User: A tryptophan stands out at this site on the Micromonosporaceae Golgi phosphoprotein 3, GPP34. What does a minibinder need in order to fit there?

The target is: MRRARTPTELTLTEEFFLVALDDSTGRPIVGRDLLGAGLAGTAIVTLILAGRAEIRDDLLVPVDGQPLGDPVADPLLAELRLEQRQPVPDWIALMRPGLPGVVAEDLETIGVLRTELVRHPVTRRMTTRFPAMDPVRAAGPRVRLGHALGRVVAVDARTAALAQIVRATGTEGWFVTMYGATVRRQLTATASRLDPQLTAVVEAINHPVPRSRLAVRLWPQRDTSIAW

The starting binder is: GPREEVRAVLAQAEEAIAGNEDFDDAYKMLSSGASLAYFKHREAYDGLRDRYEEATSPEEKKEVLREQLEFARAREDEIVRFKEKILAQQ

Structure prediction before any mutation:
Amino acid sequence: MRRARTPTELTLTEEFFLVALDDSTGRPIVGRDLLGAGLAGTAIVTLILAGRAEIRDDLLVPVDGQPLGDPVADPLLAELRLEQRQPVPDWIALMRPGLPGVVAEDLETIGVLRTELVRHPVTRRMTTRFPAMDPVRAAGPRVRLGHALGRVVAVDARTAALAQIVRATGTEGWFVTMYGATVRRQLTATASRLDPQLTAVVEAINHPVPRSRLAVRLWPQRDTSIAW
Amino acid sequence: GPREEVRAVLAQAEEAIAGNEDFDDAYKMLSSGASLAYFKHREAYDGLRDRYEEATSPEEKKEVLREQLEFARAREDEIVRFKEKILAQQ
């Protein structure tokens, strides 16, 4: 089944990518592996919140195969339905190397970012930046998350999961600087109330297993390079 | 709401500047808090960023931060309108 995406709706995975950029430079705040782990976590959270997958005995298992129209979560769901049950950390390890490039290309395709490869004039190293093409959509996730965490406001499960993935990947300092010290208290409160399945996903982000020798390509790869 | 959030960020940056401490935090507050306005004023932003990153003394950093604060205050309504637009899309 095909579902059209509106150009103004972003997936949780797209939102985390945008939150994980330094908005002044367009460069990722963290290294490729941690960025990829956070993106993998958001894809799994997406499936759990939509009732498509569950964690049973530490294994990520499919519940309902109906696709969401999410270019990252849908291929993951399809792979889960092939009965290749694995623990959540193993799925994150499998996905994390490829996801930064996939999500960057997705955000460029929908007109939110572009990819810019820059040669440093002194070191001659190539580095990748992601300048905003649509400033409102590019800033939206950070503004919304900051608004939710910097005030006494009830947060839904999606927002709580995003906040905890931001914390798990070490990108929360940006929010404390921008929106005040109450963000730290709100991050603790949202962690203590997070659904146990989502907590398991968040915890898996920081405890990667060695890369599986049975790595599977879940998404079409294009010739793009990201230089950290 | 959004106007109060923007004013709180600018007030915190001003306190850091006046207190001669936490200049890097003030820089981050001003760069990120004003970032929506800076997309429209890229040359001014790039110039201020470059001056801050190249500054070698606290006095030079403080001067750049004062200019950034003035820039953000001059654009407060624009920054607020962008935040309001973002939040209304929910």
């Amino acid at each position: 089944m095909r579902r059209a995406r509106t150009p103004t709706e972003l997936t949780l995975t797209e939102e985390f990518f945008l939150v994980a950029l330094d908005d002044s430079t367009g460069r990722p705040i963290v290294g490729r592996d941690l960025l990829g782990a956070g993106l993998a976590g958001t894809a799994i959270v997406t499936l759990i919140l939509a009732g498509r997958a569950e964690i049973r005995d530490d294994l990520l298992v499919p519940v309902d195969g109906q696709p969401l129209g999410d270019p990252v979560a849908d291929p993951l769901l399809a792979e889960l339905r092939l009965e290749q049950r694995q623990p959540v950390p193993d799925w994150i390890a499998l996905m994390r190397p490829g996801l930064p490039g996939v999500v960057a290309e997705d955000l460029e395709t929908i007109g939110v970012l572009r990819t810019e490869l820059v040669r440093h004039p002194v070191t001659r190293r190539m580095t990748t930046r992601f300048p905003a093409m649509d400033p409102v959509r590019a800033a939206g996730p950070r503004v919304r998350l900051g608004h939710a965490l910097g005030r006494v406001v009830a947060v839904d499960a999606r927002t709580a999961a995003l906040a905890q993935i931001v914390r798990a990947t070490g990108t929360e300092g940006w929010f404390v600087t921008m929106y005040g010290a109450t963000v730290r208290r709100q991050l603790t409160a949202t962690a203590s109330r997070l659904d146990p399945q989502l907590t398991a996903v968040v915890e898996a982000i920081n405890h990667p297993v060695p890369r599986s020798r049975l790595a599977v390509r879940l998404w079409p790869q294009r010739d793009t390079s990201i230089a950290w | 709401g959004p106007r109060e959030e923007v004013r709180a960020v600018l007030a915190q940056a001003e306190e850091a500047i006046a207190g001669n401490e936490d200049f890097d935090d003030a820089y981050k507050m001003l760069s990120s808090g004003a970032s929506l306005a800076y997309f429209k004023h890229r040359e001014a932003y790039d110039g201020l960023r470059d001056r801050y990153e190249e500054a070698t003394s606290p006095e030079e950093k403080k001067e750049v931060l004062r200019e950034q604060l003035e820039f953000a205050r001059a654009r407060e309504d624009e920054i607020v309108r962008f935040k309001e637009k973002i939040l209304a899309q929910q």

Advisor: That tryptophan, W174, lies near T177, M178 and Y179. The site also includes a helical stretch from P135 to H147 and a polar loop from D22 to T25. All structures and effects on binding here are a prediction model's presumably reasonable guesses, not measurements.

User: How does the candidate with binder mutations E5V+S31Y fare?

Advisor: It ranks worse than the start. Valine in helix 1 cannot make E5's hydrogen bond to target H147, while S31 in helix 2 has no steady contact to lose. The new pose is uncertain, leaving the cause open.

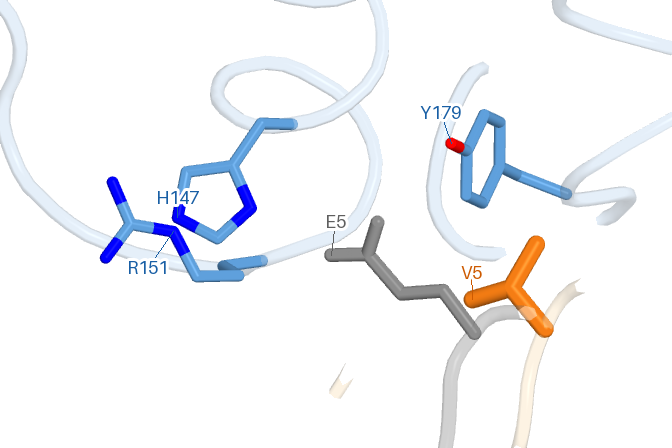
E5V, with the old side chain gray, the new one orange, and target H147, R151 and Y179 blue. Only one of the repeated predictions is pictured each time, with dashes for its possible hydrogen bonds; some don't hold up in repeat predictions, and the text doesn't count them.

User: What about A18E+Y38H?

Advisor: Predicted affinity is about the same. Position 18 has no steady target contact either way. H38 in helix 2 grazes target D23, while binder Y45 stops resting against target S24. The start remains the best design so far.

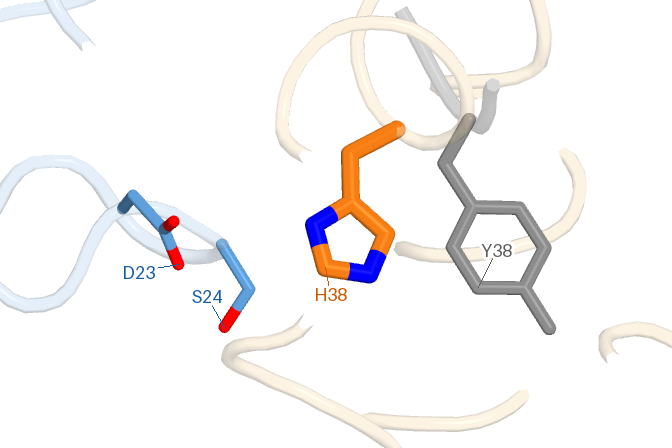
Y38H beside target D23 and S24.

User: And V9T+S35H?

Advisor: The ranking hardly moves, so neither is kept. Threonine, similar in shape to valine, still meets target M178. Histidine gives up S35's hydrogen bond to target D23, and binder Y45 loses its packing with target S24, suggesting that neither contact is essential.

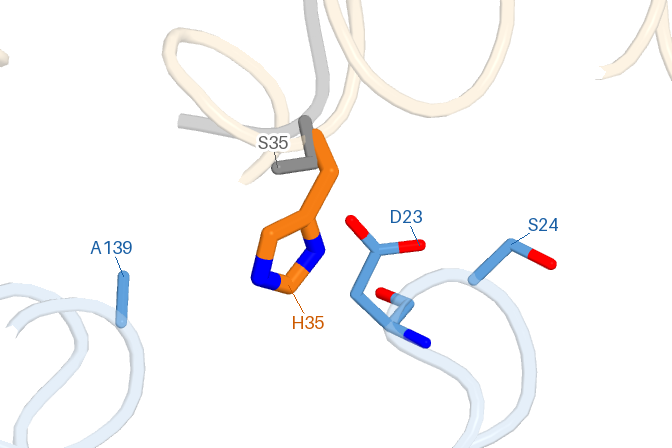
S35H with target D23, S24 and A139.

User: What does K83F+Q90D do?

Advisor: The modelled interaction gets weaker. In the start, K83 in helix 4 lies against target V143, and the terminal Q90 against target R144. A rigid ring or a shorter side chain might fit these spots poorly, but neither can be placed reliably.

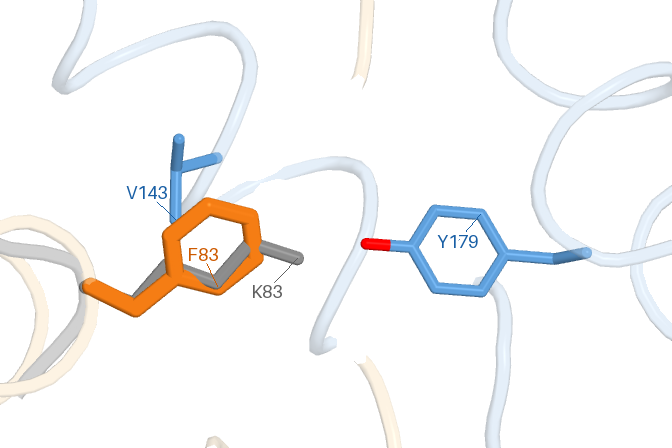
K83F near target V143 and Y179.

User: How about F39L+I86T?

Advisor: It ranks far worse, with no dependable pose. F39 in helix 2 originally touches target A132 and P135, and I86 in helix 4 covers target A139, G140 and V143. A smaller, polar threonine plausibly suits that nonpolar patch badly, though losing the ring at 39 may also matter.

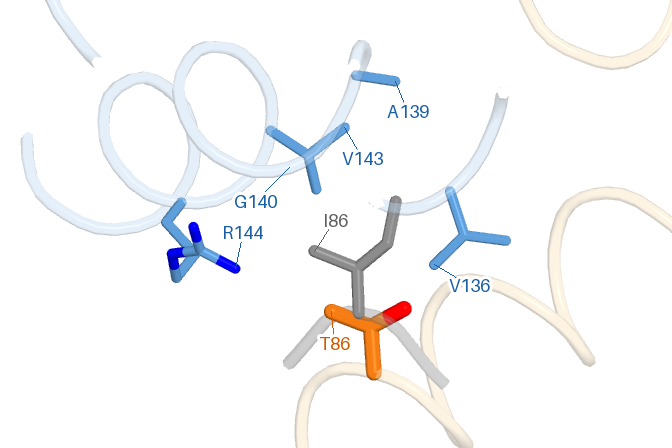
I86T laid onto the earlier pose, facing target A139, G140 and V143.

User: What happens with G33V+L48F?

Advisor: Predicted affinity is higher, making this the best design so far. V33 in helix 2 only brushes target M178, as glycine does, and position 48 in helix 3 still has no steady target contact. Elsewhere, binder S35 and S32 gain hydrogen bonds to target W174, the latter through backbone, and S32 meets target T177. Binder E5 loses its bond to H147, and binder Y45 its packing with S24. The larger residues may reseat helix 2 from within, but neither can be credited alone.

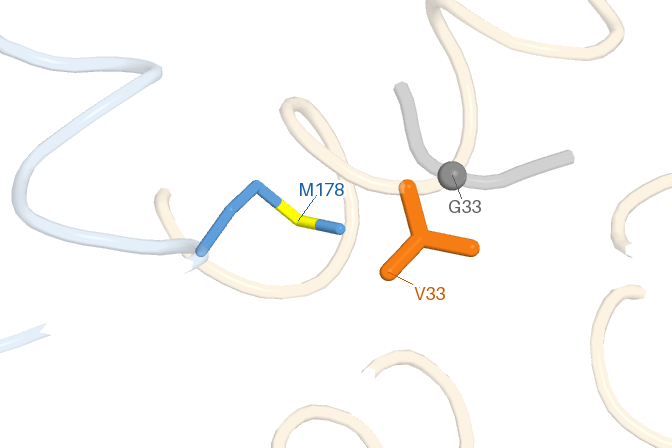
G33V next to target M178.

User: On that background, what does V9F+L36M give?

Advisor: A far weaker modelled interaction. Beforehand, V9 sits by target M178 and L36 leans on target W174. A bulky ring could crowd this area, or flexible methionine could fit the tryptophan less snugly; the pose is too uncertain to tell.

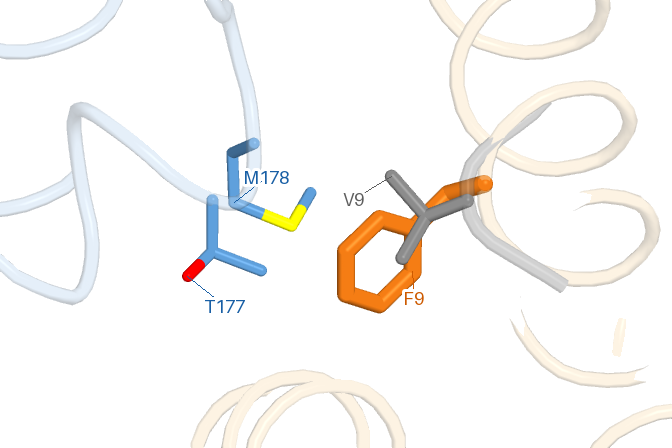
V9F superimposed on the earlier pose, with target T177 and M178.

User: And E5I+S32N+D46N+I86L?

Advisor: Predicted affinity is far lower, and the binder's placement is unclear. In the best design so far, E5 touches target Y179, S32 nestles against target W174, T177 and M178, and D46 skims target S24 and R129. Asparagine may be awkward at 32, or leucine's different branching may spoil the fit around target G140.

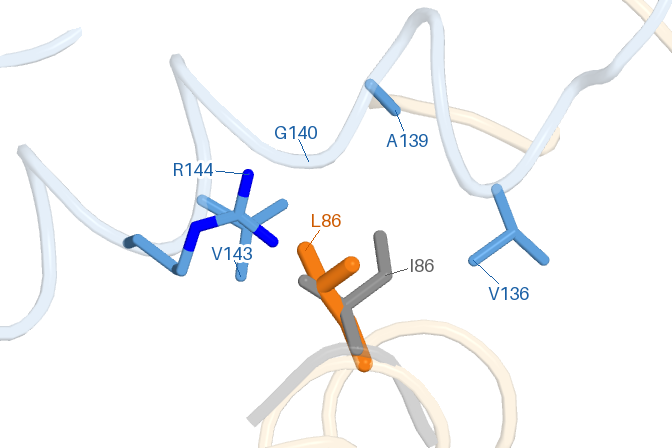
I86L overlaid on the earlier pose, with target A139, G140 and V143.

User: Where does M29S+R49Q land?

Advisor: It ranks far worse. M29 in helix 2 rests on target T177, while R49 in helix 3 hydrogen-bonds to the backbone of target S24, despite the nearby positive charge of target R129. Shorter replacements may fail to reach these partners, although no trustworthy pose confirms it.

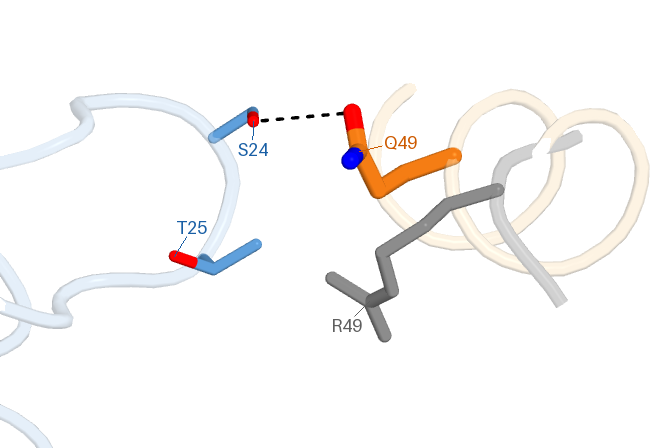
R49Q near target S24 and T25.

User: What about V33A+S35Y+R42M+I86V?

Advisor: The modelled interaction gets much weaker, and its geometry is unresolved. Removing R42's positive charge near target R129 looks harmless, but the candidate also trims nonpolar side chains at 33 and 86 and replaces the serine bonded to target W174 with a large ring. Any of these could contribute.

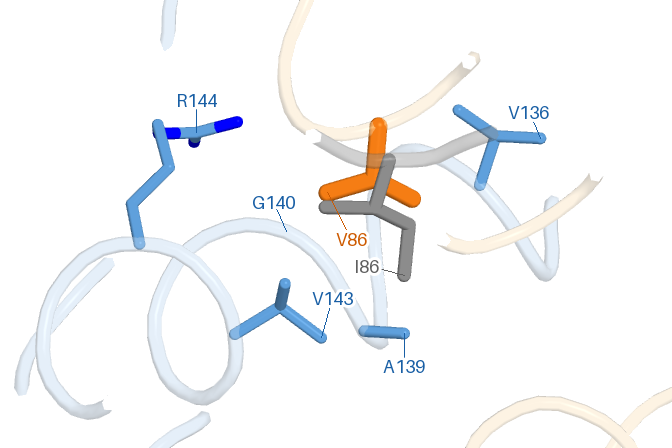
I86V facing target V136, A139, G140 and V143.

User: How does M29R+S32A compare?

Advisor: It ranks better, and both mutations carry forward. R29 keeps the contact with target T177 and adds a hydrogen bond to its backbone. A32 retains the backbone hydrogen bond with target W174 and still fits against T177 and M178, so serine's hydroxyl seems dispensable. The gain could come from the new bond, alanine's preference for helices, or both.

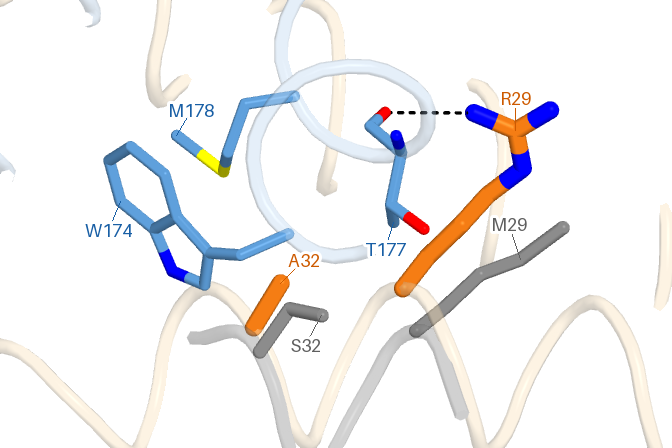
M29R+S32A with target W174, T177 and M178.

User: And K83Q alone?

Advisor: Predicted affinity rises, so Q83 joins the best design so far. Lysine at this stage only grazes target V143, M178 and Y179, whereas glutamine settles against V143. A flexible, uncharged side chain probably suits these largely nonpolar surroundings.

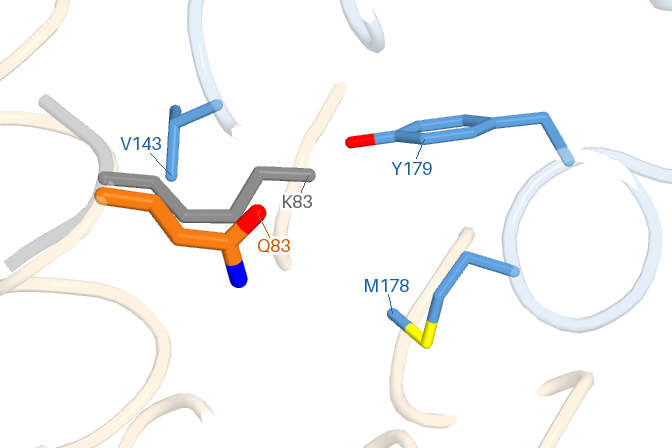
K83Q among target V143, M178 and Y179.

User: What comes of E5V+S31Y+Y38H+F39H?

Advisor: The modelled interaction gets stronger, and all four are kept. V5 adds nonpolar contact with target M178 while retaining Y179. Y31 reaches the target loop that serine misses, hydrogen-bonding to D22 and lying against D22 and S24. H38 still touches target S24 but loses tyrosine's bond to its backbone and the contact with D23. H39 stays on target P135, and binder R42 is no longer near the like charge of target R114. Since E5V+S31Y ranks worse on the starting design, its effect appears to depend on the other mutations present.

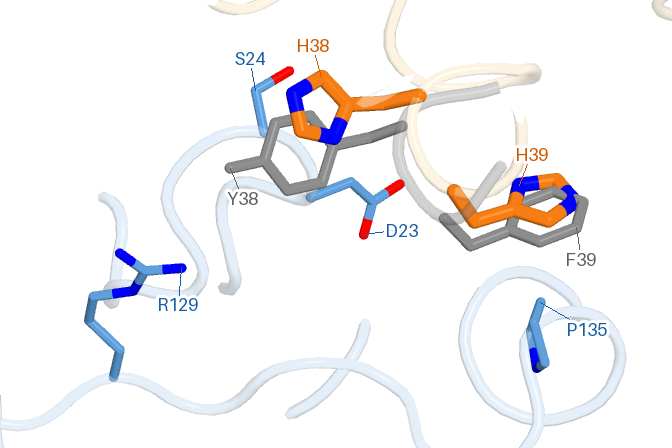
Y38H+F39H with target D23, S24, R129 and P135.

User: What does E53R do?

Advisor: The ranking is essentially unchanged, and the mutation is left out. Neither residue at this helix 3 position steadily touches the target. Binder Q90 loses its contact with target R144 at no evident cost.

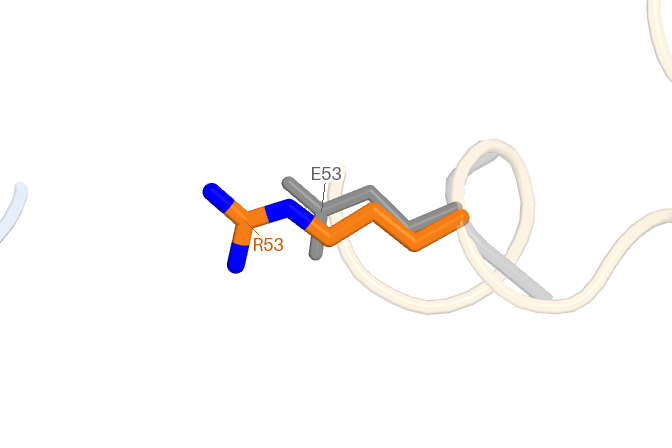
E53R, with no target residue close enough to draw.

User: And Y27E+A32H+H39P+D46Q?

Advisor: Predicted affinity is far lower, which the contacts do little to explain. Position 27 still lacks a steady partner, and Q46 only skims the target loop. H32 keeps the backbone bond but lies against target W174 and T177 rather than T177 and M178. P39 still meets target P135, while binder R42 replaces H38 against target S24. Proline may distort helix 2, or histidine may be too large at 32.

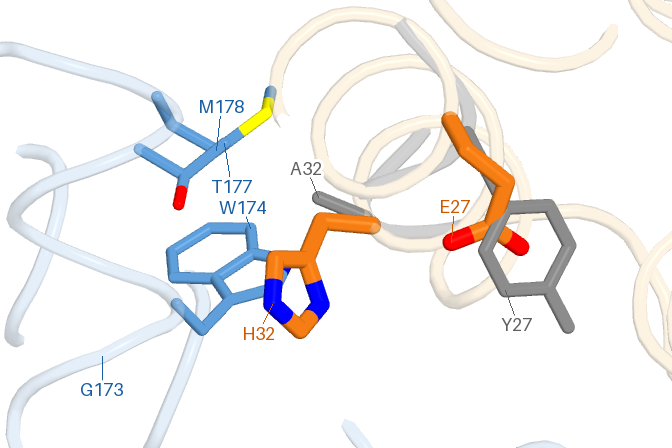
Y27E+A32H with target G173, W174, T177 and M178.

User: Which design is best overall?

Advisor: The one carrying E5V+M29R+S31Y+S32A+G33V+Y38H+F39H+L48F+K83Q. It ranks far better than the start, with a confidently predicted interface.

Its sequence is: GPREVVRAVLAQAEEAIAGNEDFDDAYKRLYAVASLAHHKHREAYDGFRDRYEEATSPEEKKEVLREQLEFARAREDEIVRFQEKILAQQ

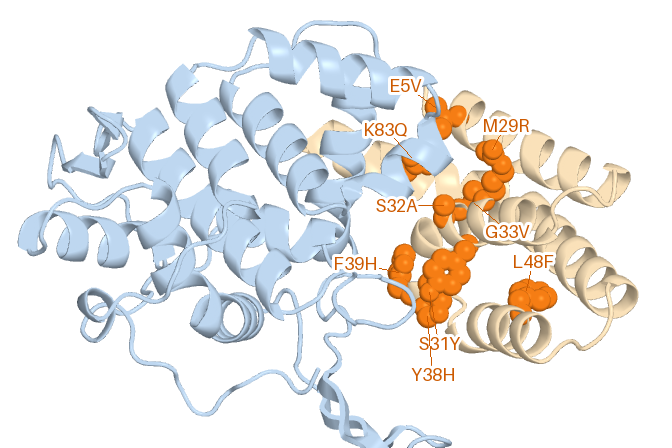
The final complex, with the target pale blue, the binder pale orange and side chains that differ from the start as orange spheres.

User: So what does this target want from a binder?

Advisor: The predictions favor compact nonpolar side chains around target W174, T177, M178 and Y179, supplied by binder V5, V9, A32, V33 and L36. Hydrogen bonds to W174 come from binder S35 and a backbone link at 32, while the long R29 reaches target T177. Binder Y31 offers a ring and a hydrogen bond to the target's polar loop, with H38 against target S24 and H39 against target P135.

On helix 4, they favor I86 over target V136, A139, G140 and V143, flanked by the binder's nonpolar F82 and L87 and neutral Q83.

They disfavor candidates that replace I86, even conservatively, enlarge 9 or 32, shorten 29 and 49, or put proline in helix 2. These warnings come from combined mutations, so each is tentative; only K83Q shows a predicted gain in isolation.